Client: This site on ribonuclease VapC from Nitrospiraceae mixes nonpolar side chains with acidic and basic ones, across helices and loops. How can a minibinder cover the greasy parts while accommodating the charges?

The target sequence is: MTAYVLDASVVVKWFVPEDYSESALRLKDVDVRLHAPAFLALEIGNVLAKKRRRGELSLAEAEGIWRAFRRAPIRRHADDALVLAAFDLTHQTGTSLYDNLYLALGVNLNIPFVTADRKFYQALHTSPHRDRLRWIEDL

The starting binder is: GRLARLRREYRDLEEWGEAELEALRRARRETGSAERTEDLSVLYRVFSRGYKKRKAKLQRQIDEEAARQ

Co-folded model of the target and the binder:
């Protein structure tokens, strides 16, 4: 049974096709278990708000995508249970607390964290947790 | 070379994109919920728009490369 932690860089590609959308959509397989911190919802909301402001999505489209995201089979984990582990990772990696919520979840569940955010992937590639990371094309 | 690679990428994109659009159409036909039907219609429109944009970009790259050869 395959399991992954996902961030917004991957999940948005399910709804708004961009580079790597085909790789991201393979993760919606029934035999794949998907996890994220609850914070993912705020990140998705922020992405949709930005796309709305830029005229890339109508209000109805942003709302429809939000509802579809809420139905997605992603196990949501409370952020406050992850914060202390994320603090430690922030210290180790020099990356933001918010990004490290996802890595902390992967560590806690002992599963990989899949991202399409090149900057975050590269920032962690030299860290002790690099084996926890998966680039979206490498699945 | 490069032109052949771009043409393969276009075929792969088209196969994948058409399969996903069909999956969305099927999900819409199979749902018994008016709210879910409308949500799937929105998803279809957004996906189709992005898919067409990706195809057009790749077609421009193909046309540019073909003109060089």
């Amino acid at each position: 049974m395959t399991a992954y932690v996902l961030d917004a860089s991957v999940v948005v590609k399910w709804f708004v096709p961009e580079d790597y959308s085909e790789s991201a959509l393979r993760l919606k397989d029934v035999d794949v278990r998907l996890h994220a911190p609850a914070f993912l919802a705020l990140e998705i909301g922020n992405v949709l708000a930005k796309k709305r402001r830029r005229g890339e999505l109508s209000l109805a489209e942003a709302e429809g995508i939000w509802r579809a995201f809420r139905r997605a089979p992603i196990r949501r984990h409370a952020d406050d249970a992850l914060v202390l582990a994320a603090f430690d990772l922030t210290h180790q990696t020099g990356t933001s607390l918010y990004d490290n919520l996802y890595l902390a979840l992967g560590v806690n569940l002992n599963i990989p964290f899949v991202t399409a955010d090149r900057k975050f992937y590269q920032a962690l590639h030299t860290s002790p947790h690099r084996d926890r990371l998966r680039w979206i094309e490498d699945l | 070379g490069r032109l052949a690679r771009l043409r393969r990428e276009y075929r792969d994109l088209e196969e994948w994109g058409e399969a996903e659009l069909e999956a969305l159409r099927r999900a819409r036909r199979e749902t018994g919920s008016a709210e879910r039907t409308e949500d799937l219609s929105v998803l279809y429109r957004v996906f189709s728009r992005g898919y067409k944009k990706r195809k057009a970009k790749l077609q421009r790259q193909i046309d540019e490369e073909a003109a060089r050869q």

Consultant: We can compare each mutant with the current lead, the best design so far, and carry an edit forward only if it improves on that lead. All structures and binding effects here are computed, not measured.

Client: Does R36Q, in the binder's second helix, help or hurt?

Consultant: Neither, by prediction. The starting design has no reliable bound arrangement to compare with, and Q36 forms no lasting contact with the target. The start remains the current lead.

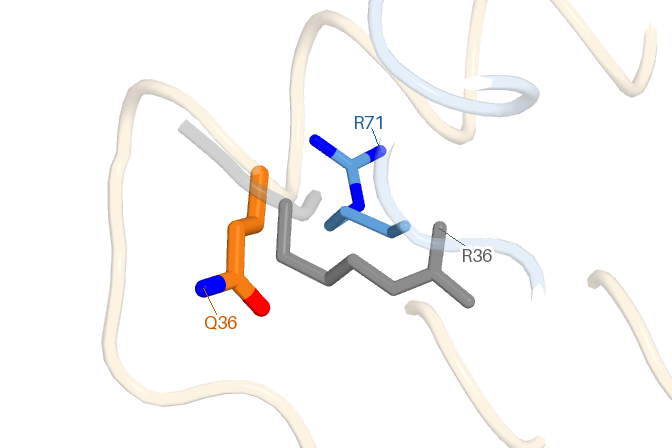
R36Q is shown near target R71, with the old side chain gray, the new one orange and the target's residues blue. The close-ups each come from a single predicted structure, whose polar contacts are dashed; the description keeps to bonds found in a majority of the models.

Client: Suppose L43F is introduced into the same helix. What happens to binding?

Consultant: It is predicted to weaken, so L43 stays. Neither version can be placed on the target with confidence, so there are no contacts to explain why.

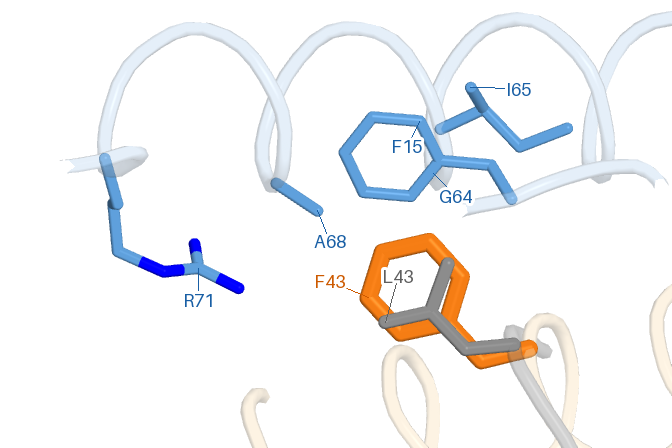
L43F is shown among target F15, G64, I65, A68 and R71.

Client: Does L13M, in the first helix, compromise recognition of the target?

Consultant: No, predicted recognition improves greatly, and this mutant becomes the current lead. Methionine is unbranched and more flexible than leucine, which might ease the fit. But M13 holds no consistent target contact in this structure, so the gain is unexplained.

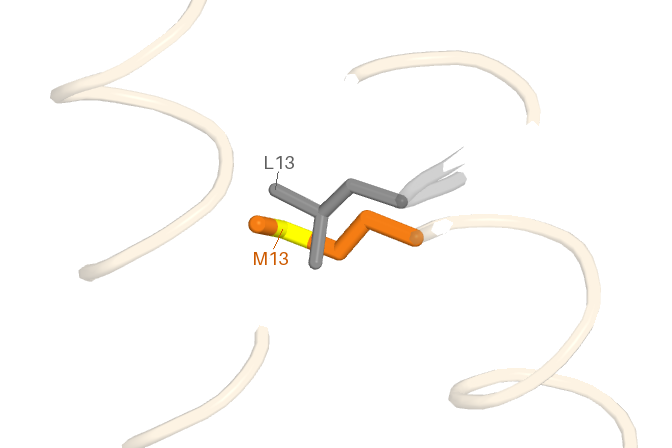
L13M is shown with no target residue close enough to draw.

Client: What is the prediction for complex formation with R54Q, in the second helix?

Consultant: It should be about the same, so the edit is dropped. Glutamine keeps arginine's packing against target P17 and E18 but loses its salt bridge to D19. Binder K57 pairs with that aspartate instead, which may compensate.

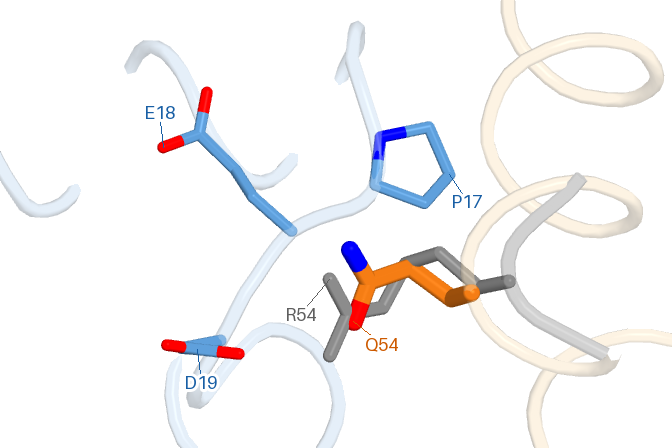
R54Q is shown beside target P17, E18 and D19.

Client: Compare the V46H mutant with the current lead. Which binds more tightly?

Consultant: The current lead, by a wide predicted margin. Both side chains reach from the second helix to target L57 and E61, and histidine adds a hydrogen bond to the target's F15 backbone. However, binder R49 loses its hydrogen bond to the target's E56 backbone, and some packing goes elsewhere. A larger, polar ring probably unsettles its neighbours.

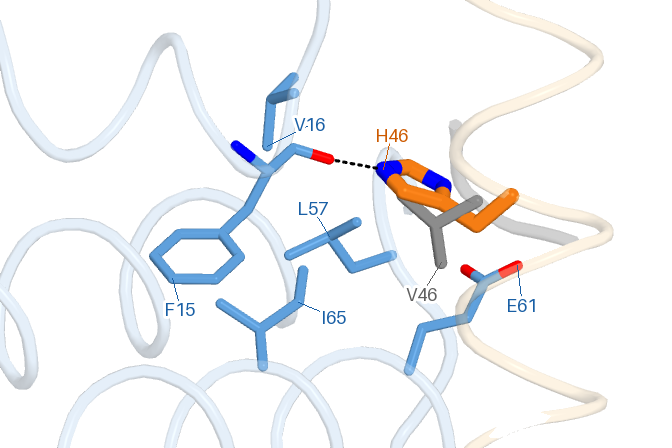
V46H is shown with target F15, V16, L57, E61 and I65.

Client: Hypothetically, would Y51H make binding worse or better?

Consultant: Neither, as modelled, so Y51 stays. Either ring only grazes target P17, suggesting that this second-helix position contributes little directly.

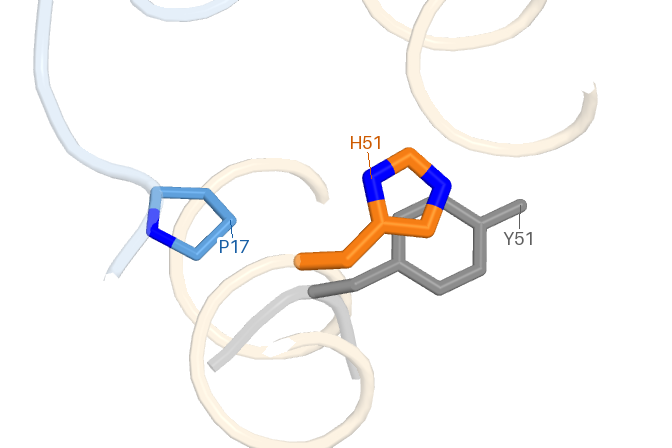
Y51H is shown next to target P17.

Client: Does D39W help or hurt?

Consultant: It hurts predicted binding badly. D39, in the binder's second helix, lies against target R67 and forms a salt bridge with it. With tryptophan, the binder has no dependable placement at all. Lost charge pairing, added bulk or both could be responsible.

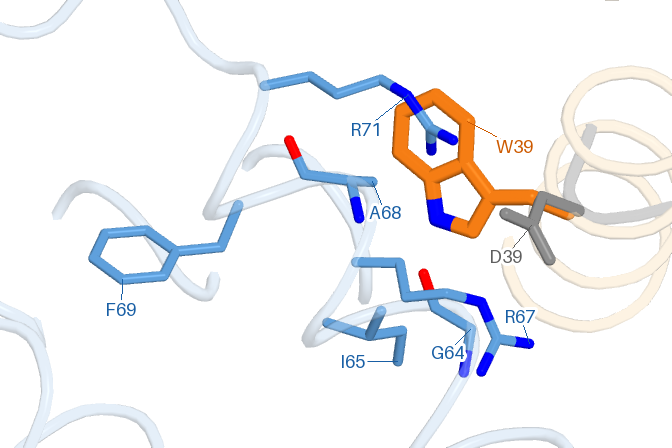
D39W is laid onto the earlier design's pose, with target G64, I65, R67, A68, F69 and R71.

Client: Suppose the binder carries R54Y. What happens then?

Consultant: Binding is expected to improve, and this becomes the current lead, retaining M13. Tyrosine gives up the salt bridge to target D19, but rests against target P17, E18 and D19 and hydrogen-bonds to the Y20 backbone and to E22. A broad ring with a polar tip seems to suit this loop and the adjoining helix.

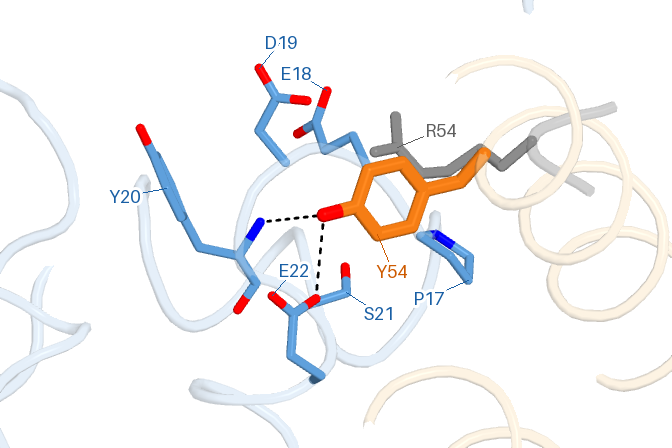
R54Y is shown along target P17, E18, D19, Y20, S21 and E22.

Client: Does G50V, in the second helix, compromise recognition?

Consultant: Yes, severely, according to the prediction. Glycine only brushes target P17, while valine presses against both V16 and P17. Meanwhile, salt bridges from binder D12 to target R26 and from binder R45 to target E61 disappear. Accommodating valine may shift the binder at a cost elsewhere.

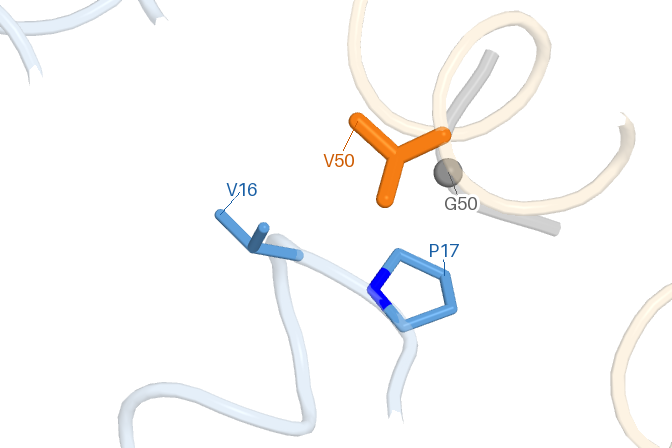
G50V is shown beside target V16 and P17.

Client: Predict the effect of E20K on complex formation.

Consultant: It is predicted to be strongly disfavoured. From the binder's first helix, E20 contacts target L25 and forms a salt bridge with K28. Lysine loses both interactions and sets a positive charge beside target K28, probably turning attraction into repulsion.

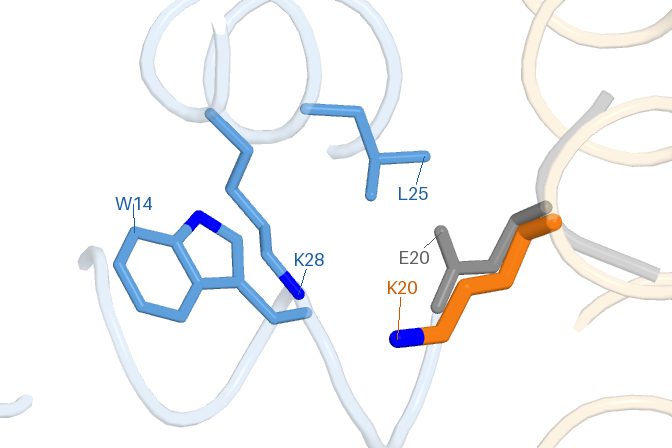
E20K is shown with target W14, L25 and K28.

Client: Which binds more tightly, the M13V mutant or the current lead?

Consultant: The current lead is predicted to. In its structure, M13 now nestles against target P17, S21 and E22, whereas valine keeps no stable contact. Binder W16 takes up those contacts without rescuing the mutant. Valine is probably too short.

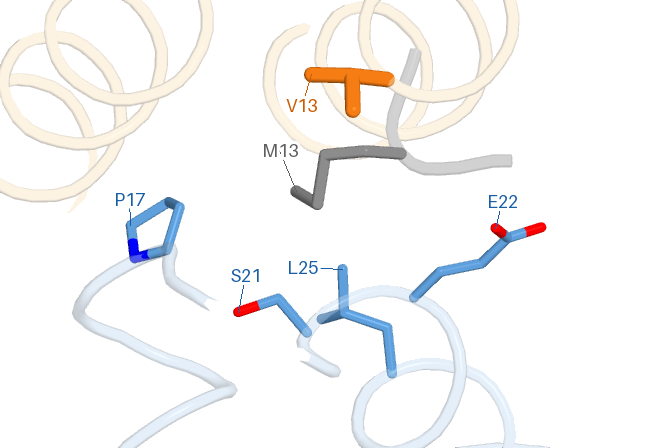
M13V is shown near target P17, S21, E22 and L25.

Client: Would Y54F make this a worse binder or a better one?

Consultant: Worse, by computation. Phenylalanine still lies against target E18 and D19, but loses the P17 contact and the hydrogen bonds to the Y20 backbone and E22. Since the edit removes only the hydroxyl, that group appears to be part of tyrosine's advantage.

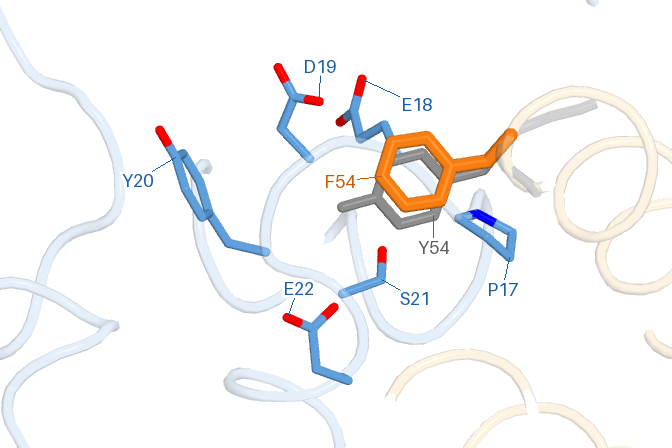
Y54F is shown along target P17, E18, D19, Y20, S21 and E22.

Client: And M13F, does it help or hurt?

Consultant: It is predicted to hurt a great deal. Methionine's packing on target P17, S21 and E22 gives way to glancing contact with P17 and E18. Leucine, valine and phenylalanine all fare worse than methionine, so a slender, flexible shape probably matters more here than greasiness alone.

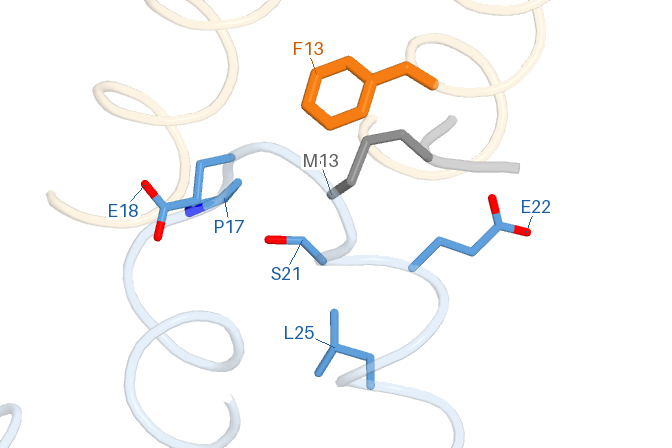
M13F is shown with target P17, E18, S21, E22 and L25.

Client: Suppose E9R goes into the first helix. What happens to binding?

Consultant: Predicted binding improves, so R9 joins M13 and Y54 in the current lead. Glutamate sits near the like charges of target E22 and E137. Arginine instead forms salt bridges with target D19 and E22 and leans on Y20 and E22. Matching this acidic patch apparently outweighs losing the bridge between binder D12 and target R26.

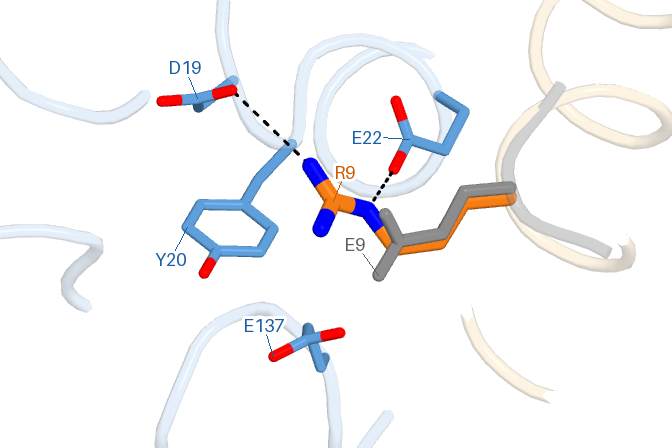
E9R is shown among target D19, Y20, E22 and E137.

Client: Is recognition compromised by G50F?

Consultant: No, modelled recognition is about the same, so G50 stays. Where glycine hardly reaches target P17, phenylalanine covers V16, P17, E56 and L57, perhaps offsetting the lost bridge from binder R45 to target E61. Size alone therefore cannot explain valine's result. Its branching next to the backbone may be the difficulty.

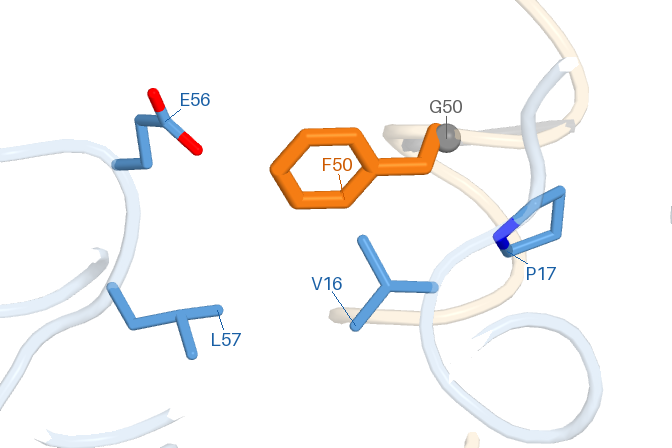
G50F is shown with target V16, P17, E56 and L57.

Client: How should F47L, in the second helix, affect complex formation?

Consultant: It is predicted to be disfavoured. Phenylalanine spans target W14, P17 and L25. Leucine keeps target P17 and gains F15, but gives up W14 and L25. The wider aromatic face seems to cover this nonpolar patch better.

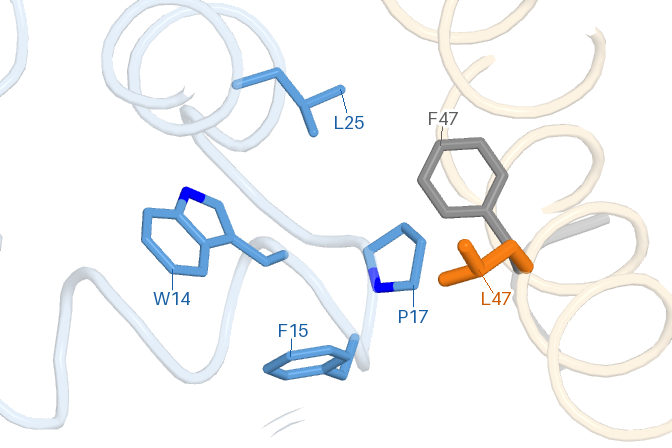
F47L is shown among target W14, F15, P17 and L25.

Client: Which design comes out best overall?

Consultant: The one combining E9R, L13M and R54Y. It is predicted to bind far better than the start, with a confidently modelled interface.

Its sequence is: GRLARLRRRYRDMEEWGEAELEALRRARRETGSAERTEDLSVLYRVFSRGYKKYKAKLQRQIDEEAARQ

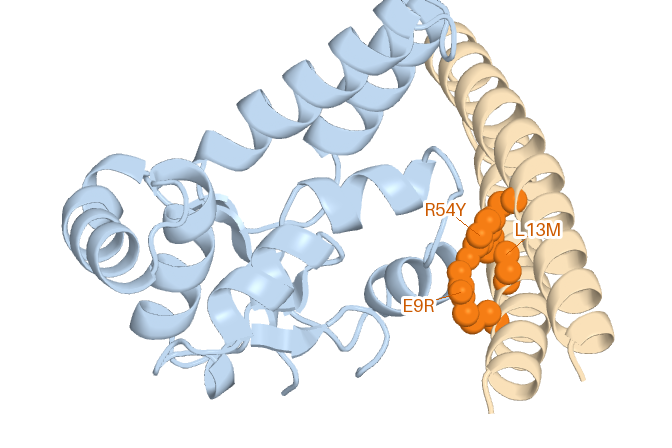
The whole final complex is shown with the target pale blue, the binder pale orange and the side chains that differ from the start as orange spheres.

Client: So what does this target want from a binder?

Consultant: Around the target's stretch from P17 to E22, the predictions favor three kinds of binder side chain: a positive arginine at 9, a flexible methionine at 13, and a tyrosine at 54 that both packs and hydrogen-bonds. For the nonpolar surfaces, they favor an aromatic ring at binder position 47, over target W14, P17 and L25, and a compact valine at 46, against target L57. Binder W16 and L43 add further packing in the final model.

They also favor keeping binder E20 and D39 acidic, opposite target K28 and R67. Binder positions 36 and 51 look tolerant of the edits tried, and 50 accepts glycine or phenylalanine.

The predictions argue against facing a target charge with a like one, and against valine or phenylalanine at binder position 13, tryptophan at 39, histidine at 46 and valine at 50. Phenylalanine at 43 also fares worse, though it is tried only in the starting design. An extra local contact is no guarantee of better predicted binding, because the rest of the interface may pay for it.